# Designing an antibody Fv against a DUF2283 protein

The target is a DUF2283 domain-containing protein from Polycladomyces: MKAQVTYDDYAGMGYIYFTPPTPGCVVKTVELEVNSDLMLDFDRNGRLVGIELGGKTSDRLKEWAGRNHIFEKHFHHDKGYFFRFMMTDLPHTLQYAVVEHVVFHFKDDRYNDFIGIDLYDIDQYSESFLVGN

The starting Fv, numbered sequentially along each chain, is: VH: EVQLQESGPSLVKPSQTLSLTCSVTGDFSDDDSWSWIRKFPGNKLEYMGYIVDPIRIYYHPSLKSRISITRDTSKNQYYLQLNSVTTEDTATYYCASLSRNVWGAGTTVTVSS VL: DIVLTQSPATLSVTPGDSVSLSCRASQSVSMYIHWYQQKSHESPRLLIKYASTLESGIPSRFSGSGSGTDFTLSINSVETEDFGMYFCQQTYLRSFTFGGGTKLEIK

The predicted pose of the binder on its target:
């Protein structure tokens, strides 16, 4: 079974899958505006299906390589349910970036220290893939 | 163990599309990354891009407007297409798995009228 | 993009000499420098990964050092099979830039 988190030690690049990969599903790849080392892969319906992290942005992800079911289900009083992955406990989150219904969390004010992601459009994702329930 | 072999034309005319095939044999996985690299006359190496099965593709920015890297899963083949070639594209082309440290033997392509 | 400057461009030596080849990056690449050897009509051969880790099957006379922007490949007691081109490559940024190379040739 393919792991949800992969890390390429040769390149220092990590990847997080949000959906089981299928051939040809990615039709668009864009850089995150605030951090060009974070690449966003979208399918034909505009769903974010995975992200690739390079350079310093990938540093924390290395210890997560090989893991599955890394998300937890949470509730926001204004936006409803969402899936959250956080690599650090209780950070004072300094900055975040929003792309569509996705929130990227950073520990630093220059958007280099990526620490987590929230997926708010939960009907687009499989809870059993992300959370394992 | 994995083995790679490049194939394609040795001569291509300017303005045409260069098309190369990388054939993969052995024990490999969908997680493997397949790179294209070329060596110019004068012994300069240029990284061109990669594909990771089934969904991840990267192109070097200097080539992004002209390059395409694709896969045929039924044949265990990966393809390089380079559009609108000039004599500056004359090089030996390699496919490689850098993480596995496996390289093809290379194929020399001359772009000339 | 990152530029990797290798020096010297050519190094002429006698077998048995010990040599050092330099690779300097235009910005920090941490430890993500790899060293390749390429002989005429052969594919590149990985020698050192992550600045200092010797690849399996490579003779111990090869070693690497450095971090950040300054990196060195050392060959202790050059053998006749060692002549050829040597390239550094960075994989810190996705461009995976190669250096311009150092030619190691017999004096």
């Amino acid at each position: 079974m393919k792991a949800q988190v992969t890390y390429d030690d040769y390149a220092g690049m990590g990847y997080i899958y949000f959906t089981p990969p299928t051939p040809g599903c990615v039709v668009k790849t864009v850089e995150l505006e605030v951090n060009s080392d974070l690449m966003l892969d979208f399918d034909r319906n505009g769903r974010l299906v995975g992200i690739e992290l390079g350079g310093k942005t990938s540093d924390r992800l290395k210890e997560w390589a090989g893991r599955n079911h890394i998300f937890e289900k949470h509730f926001h009083h204004d936006k409803g349910y969402f899936f959250r992955f956080m690599m650090t406990d209780l950070p004072h989150t300094l900055q975040y970036a929003v792309v569509e219904h996705v929130v990227f969390h950073f520990k630093d004010d220059r958007y280099n220290d990526f620490i987590g992601i929230d997926l708010y459009d939960i009907d687009q994702y499989s809870e059993s893939f992300l959370v394992g329930n | 163990e994995v083995q790679l072999q490049e194939s394609g034309p040795s001569l291509v005319k300017p303005s045409q599309t260069l098309s190369l095939t990388c054939s993969v044999t052995g024990d490999f996985s969908d997680d493997d990354s397949w790179s294209w690299i070329r060596k110019f006359p004068g012994n300069k190496l240029e990284y061109m891009g990669y594909i990771v099965d089934p969904i991840r593709i990267y192109y070097h920015p200097s080539l992004k407007s002209r390059i395409s890297i694709t896969r045929d899963t039924s044949k265990n083949q990966y393809y390089l297409q380079l559009n609108s070639v000039t004599t500056e594209d004359t090089a030996t082309y390699y496919c490689a798995s850098l993480s596995r440290n496996v390289w093809g033997a290379g194929t020399t392509v001359t772009v000339s009228s | 993009d990152i530029v990797l400057t290798q020096s010297p461009a050519t190094l002429s030596v006698t077998p048995g000499d010990s040599v050092s080849l330099s690779c300097r990056a235009s910005q920090s690449v941490s430890m993500y420098i790899h060293w390749y050897q390429q002989k005429s009509h052969e594919s590149p051969r990985l020698l050192i990964k992550y600045a200092s880790t010797l690849e399996s099957g490579i003779p111990s006379r090869f070693s690497g050092s450095g971090s950040g922007t300054d990196f060195t490949l050392s060959i202790n007691s050059v053998e006749t099979e060692d002549f050829g081109m040597y390239f550094c490559q960075q994989t810190y940024l996705r461009s995976f830039t190669f250096g311009g190379g150092t030619k190691l040739e017999i004096k």

All structures and binding effects here are model predictions, and experiments might show something different.

## CDR-H2 and the pocket around target Y10

How does predicted binding shift, if at all, with VH R56→M + VL H34→V? It shifts sharply downward. VH R56, in CDR-H2, lies against target Y15, while VL H34, in CDR-L1, touches target Y10 and hydrogen-bonds to its backbone. Both replacements are nonpolar, and the variant has no reliable pose. Either mutation could be responsible, and the start remains the running best.

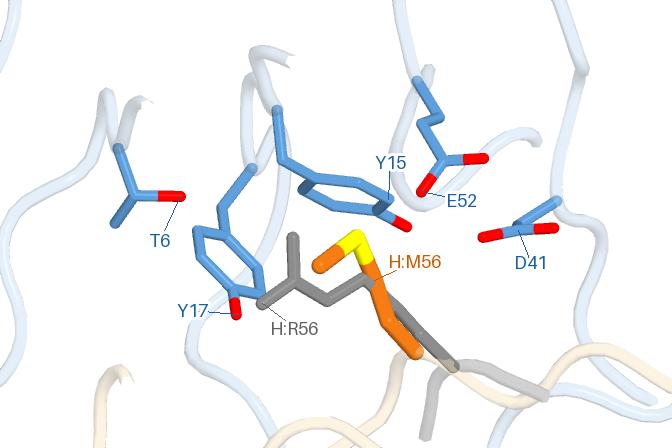
VH R56→M near target T6, Y15, Y17, D41 and E52, with the old side chain gray, the new one orange and target residues blue. Throughout, dashed lines are the polar contacts of just the one model drawn; some don't hold up in repeat predictions, and the text doesn't count them.

Is VL H34→I predicted to be better, worse or tied? About tied, so it is not kept. Isoleucine still rests against target Y10 but cannot bond to its backbone, and VL Q89 also loses its hydrogen bond to that tyrosine. Elsewhere, VH R56 gains a salt bridge to target E52. The histidine's bond appears dispensable, or at least can be offset.

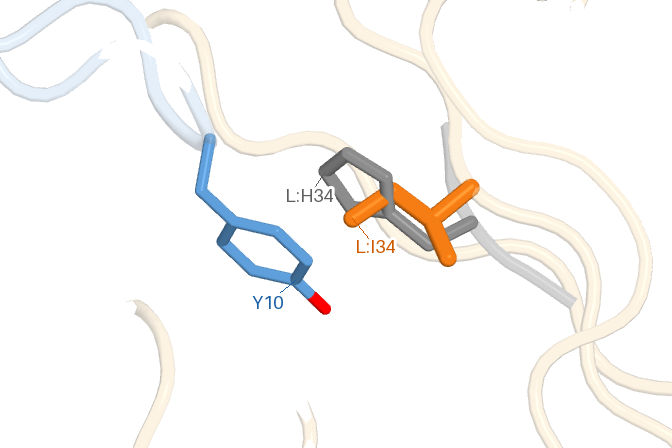
VL H34→I beside target Y10.

Would VL Y50→D disrupt binding? Yes, predicted binding weakens, and no dependable pose emerges. This CDR-L2 tyrosine covers target D9 and Y10 and hydrogen-bonds to their backbone. Aspartate probably suffers from lacking the broad ring, and may also be repelled by target D9.

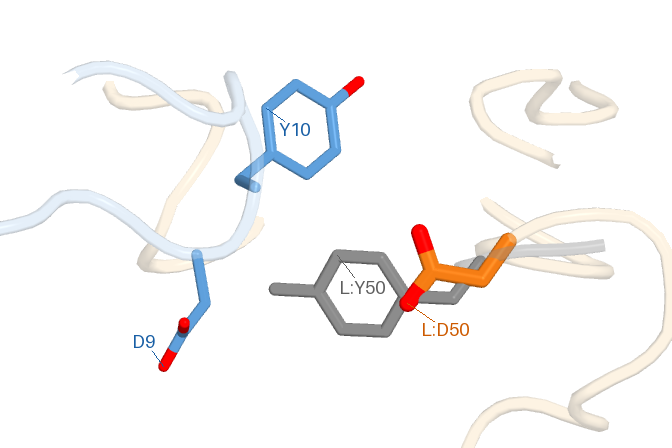
VL Y50→D beside target D9 and Y10.

Which way does VL T91→Y move computed binding? Downward. The CDR-L3 threonine touches target Y10 and A11 and bonds to the backbone of Y10, whereas tyrosine keeps only the packing against Y10. VL L46 gains contact with that residue, but VL Q89 loses its bond to it. The bulkier side chain seems to rearrange a pocket better suited to a small one.

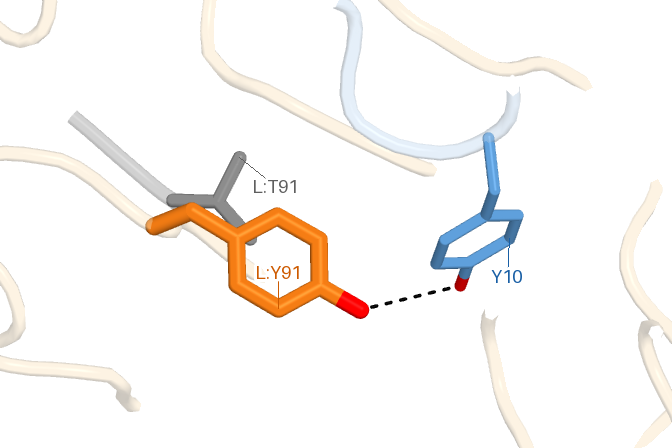
VL T91→Y beside target Y10, with the old binder laid onto the new pose.

Would you expect VH L98→G + VL Y50→M to win, lose or tie? It is predicted to lose, with no trustworthy pose. VH L98, in CDR-H3, and VL Y50 both press against target Y10. Glycine removes one side chain and methionine replaces a flat ring with a flexible chain, so the pocket plausibly loses support, though the two effects cannot be separated.

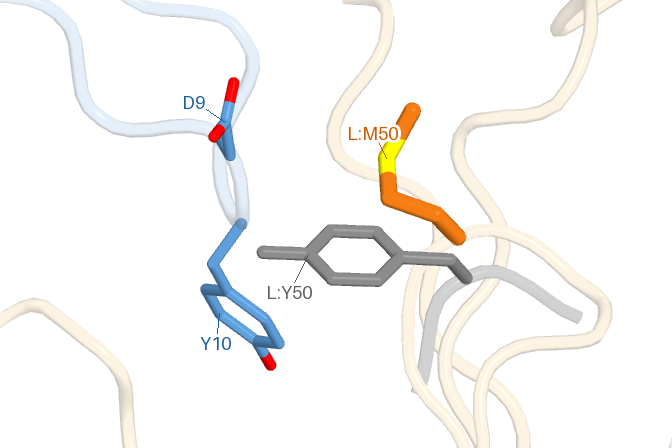
VL Y50→M beside target D9 and Y10.

Does VH Y50→R + VH R56→S disturb binding? Yes, severely in the prediction, and the pose becomes uncertain. VH Y50 touches target M13 and hydrogen-bonds to target E52, while VH R56 leans on target Y15. Serine is probably too short for that job, and a new arginine elsewhere in CDR-H2 does not make up for the combined losses. The start is still the running best.

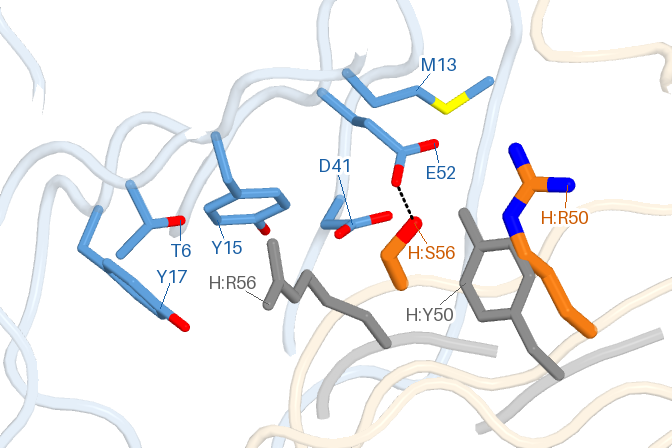
VH R56→S and VH Y50→R near target T6, M13, Y15, Y17, D41 and E52.

## CDR-H2 against the target's strands and proline-rich loop

What happens to modelled binding with VH P54→A + VL I33→L? It shifts upward, and this variant becomes the running best. Alanine touches target P21, T22 and P23 just as proline did, and VL position 33 has no steady target contact before or after. New contacts appear nearby: VH D30 and D53 with target K2, and VH D31 with target T6. Removing proline's backbone constraint may let CDR-H2 settle differently, but the VL mutation could also contribute.

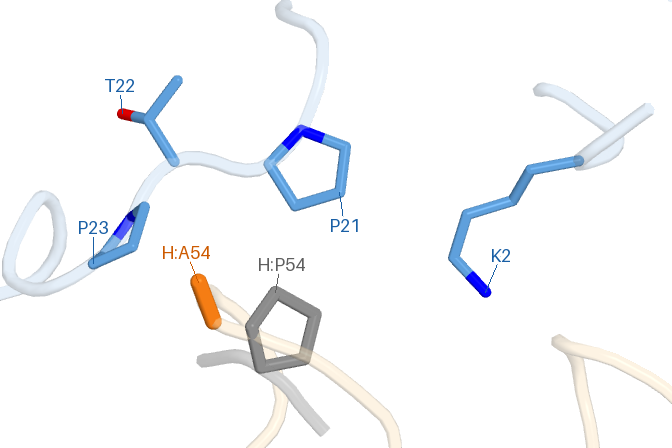
VH P54→A near target K2, P21, T22 and P23.

Is VH I55→R computed to be better, worse or level? Far worse, with no credible pose. In the running best, this isoleucine nestles among target Y15, Y17, P21, C25, V26 and V49. That pocket is largely hydrophobic, so burying a charged group there is probably costly.

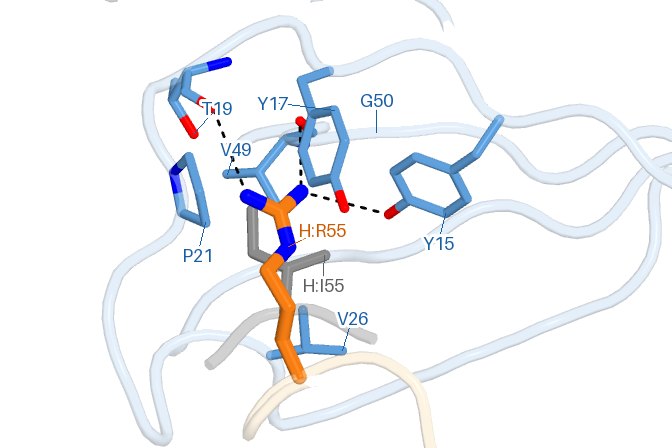
VH I55→R near target Y15, Y17, T19, P21, V26, V49 and G50.

Would VH R56→M on its own upset binding? Yes, predicted binding falls steeply, and the model cannot place the Fv with confidence. The arginine now lies against target Y15 and Y17 and hydrogen-bonds to target T6 and Y17. Methionine offers length but lacks the flat, charged, hydrogen-bonding tip, which therefore seems to be what this site needs.

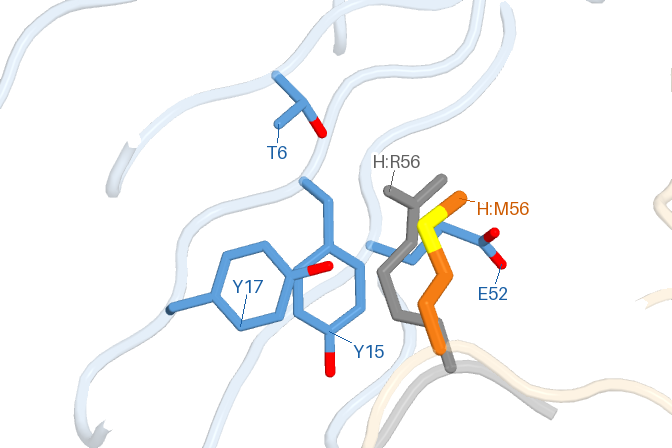
VH R56→M near target T6, Y15, Y17 and E52.

How does predicted binding respond to VH I55→R + VL Y32→K? It drops a long way. Here the arginine occupies the pocket and bonds to the backbone of target T19 and V49, but contact with target Y15 is lost. In CDR-L1, lysine keeps the tyrosine's contact with target G12 and gives up A11. Since VH I55→R alone is already very damaging, this says little about the lysine.

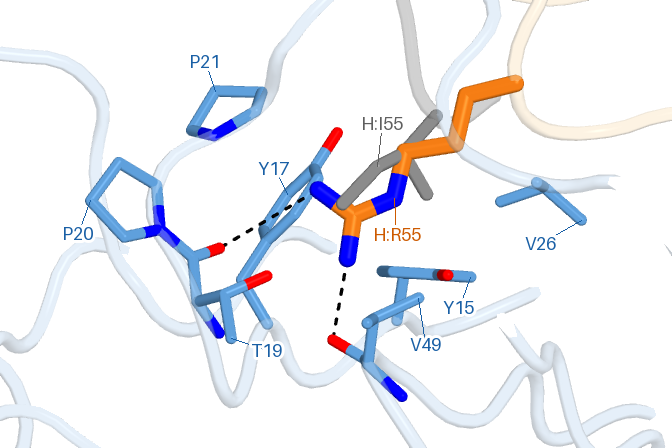
VH I55→R near target Y15, Y17, T19, P20, P21, V26 and V49.

Does VH I55→V come out ahead, behind or even in the prediction? Behind. Valine is hydrophobic but one carbon smaller, and it keeps target Y15, Y17, P21 and V26 while no longer reaching C25 or V49. VL Y92 and L93 also let go of target D37. The pocket appears to need filling as well as nonpolar chemistry.

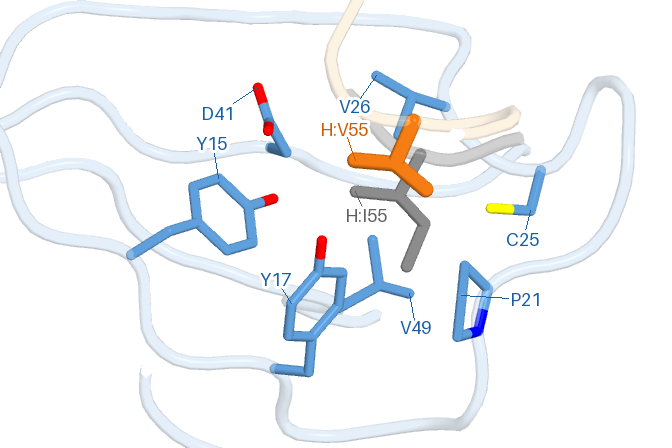
VH I55→V near target Y15, Y17, P21, C25, V26, D41 and V49.

Would VH D53→W + VL L93→Y interfere with binding? Yes, the computed loss is large. Tryptophan still touches target K2 and P21 but forfeits the aspartate's salt bridge to K2 and hydrogen bond to target Y17. In CDR-L3, tyrosine stays on target D37 and trades G54 for G55. New backbone hydrogen bonds form elsewhere, yet VH A54 slips off target P21 and T22. Lost charge pairing is a plausible cause, although neither mutation is tested alone.

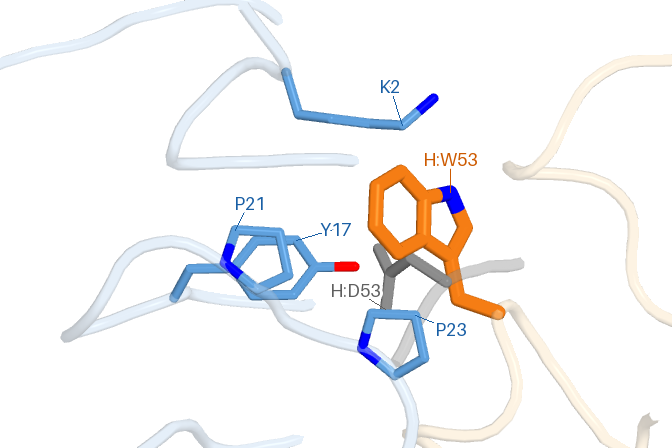
VH D53→W near target K2, Y17, P21 and P23.

Where does modelled binding go with VH I55→F + VL Y50→F? It goes up, and both mutations join the running best. VH F55 keeps all the isoleucine's partners and adds target T19. VL F50 stays against target Y10 but gives up the tyrosine's backbone hydrogen bonds and its contact with target D9. A fuller hydrophobic pocket may explain the gain, though the credit cannot be divided. Given the earlier aspartate and methionine variants, the ring at VL position 50 seems to matter more than the hydroxyl.

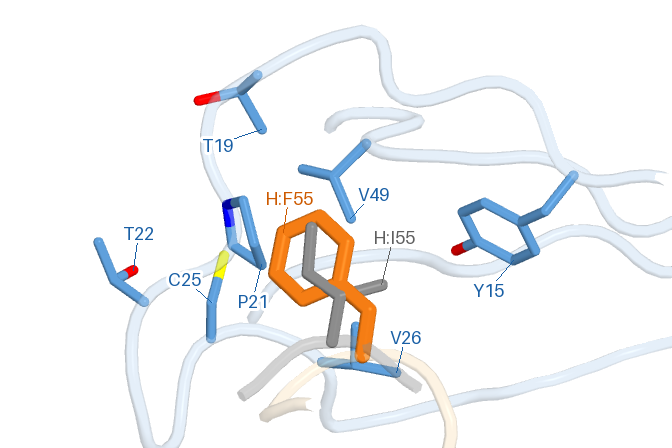
VH I55→F near target Y15, T19, P21, T22, C25, V26 and V49.

Is VH F55→R expected to be better, worse or a draw? Much worse. Arginine bonds to the backbone of target V49 but loses the ring's contacts with target Y15 and T19, and neighboring VH D53 no longer packs against target Y17 or P21. Again, backbone hydrogen bonding apparently cannot repay the cost of a charge in this pocket.

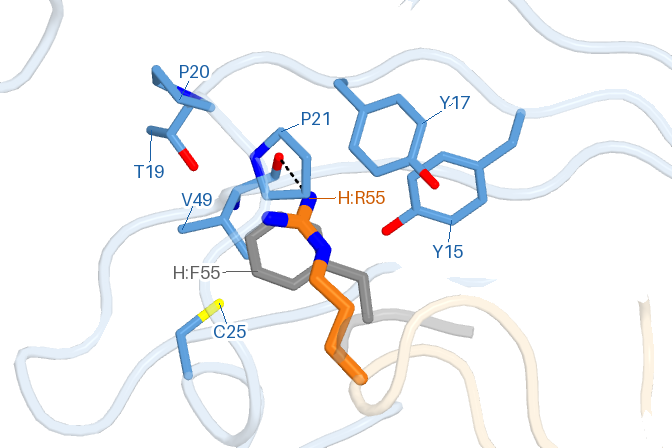
VH F55→R near target Y15, Y17, T19, P20, P21, C25 and V49.

## The VL loops and the target's acidic residues

Would VL V29→K disrupt binding? No, it enhances predicted binding and is carried into the running best. The CDR-L1 valine has no steady target contact, and lysine only grazes target S36. Nearby, VL H34 regains its bond to the backbone of target Y10, while VL T91 moves its backbone bond from target Y10 to A11. The lysine's own contact does not explain the gain, which may come from a resettling of the VL loops.

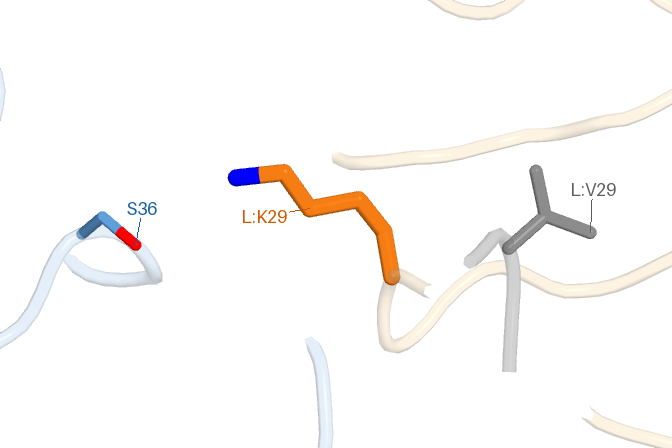
VL V29→K beside target S36, with the old binder laid onto the new pose.

How does computed binding change with VH R56→S + VL R94→G? It falls sharply, leaving no reliable pose, and the running best stands. VH R56 bonds to target T6 and Y17, while VL R94, in CDR-L3, forms salt bridges with target D41 and E52. Neither replacement has the reach or charge to do the same. Losing VH R56 may be enough by itself, so the importance of VL R94 is inferred only from its contacts.

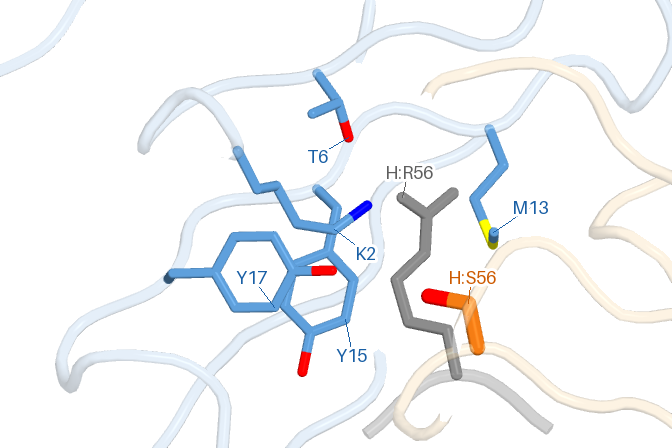
VH R56→S near target K2, T6, M13, Y15 and Y17.

## The whole interface

The overall best carries VH P54→A + VH I55→F + VL V29→K + VL I33→L + VL Y50→F. It has a confidently modelled interface and is predicted to bind far better than the start.

Its sequence is: VH: EVQLQESGPSLVKPSQTLSLTCSVTGDFSDDDSWSWIRKFPGNKLEYMGYIVDAFRIYYHPSLKSRISITRDTSKNQYYLQLNSVTTEDTATYYCASLSRNVWGAGTTVTVSS VL: DIVLTQSPATLSVTPGDSVSLSCRASQSKSMYLHWYQQKSHESPRLLIKFASTLESGIPSRFSGSGSGTDFTLSINSVETEDFGMYFCQQTYLRSFTFGGGTKLEIK

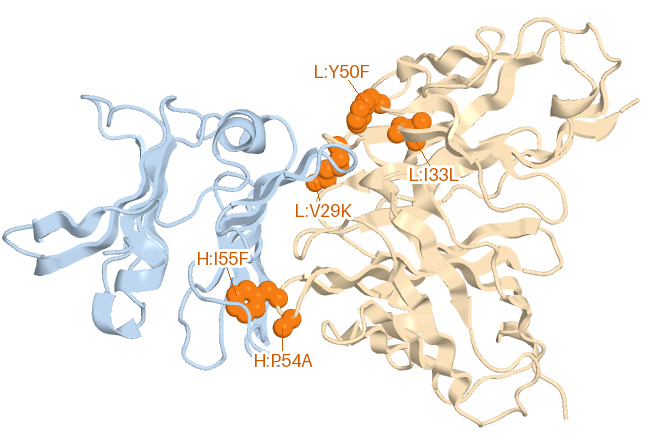
The whole final complex, with the target pale blue, the binder pale orange and side chains that differ from the start as orange spheres.

The predictions favor a large hydrophobic side chain at VH position 55, filling the pocket lined by target Y15, Y17, P21, C25, V26 and V49. Beside it, they favor arginine at VH position 56, against target T6, Y15 and Y17. The modelled charge pairs also look worth keeping, though none is tested alone: VH D31 and D53 with target K2, and VL R94 with target D41 and E52.

Around target Y10, the predictions favor an aromatic ring at VL position 50 and a small residue such as threonine at VL position 91, with VH L98 and VL H34, Y36 and Q89 completing the pocket. VL position 34 tolerates isoleucine, and the best designs accommodate alanine at VH position 54 and lysine at VL position 29.

They argue against a positive charge or a smaller side chain at VH position 55, replacing VH R56, removing the ring at VL position 50, and adding bulk at VL position 91.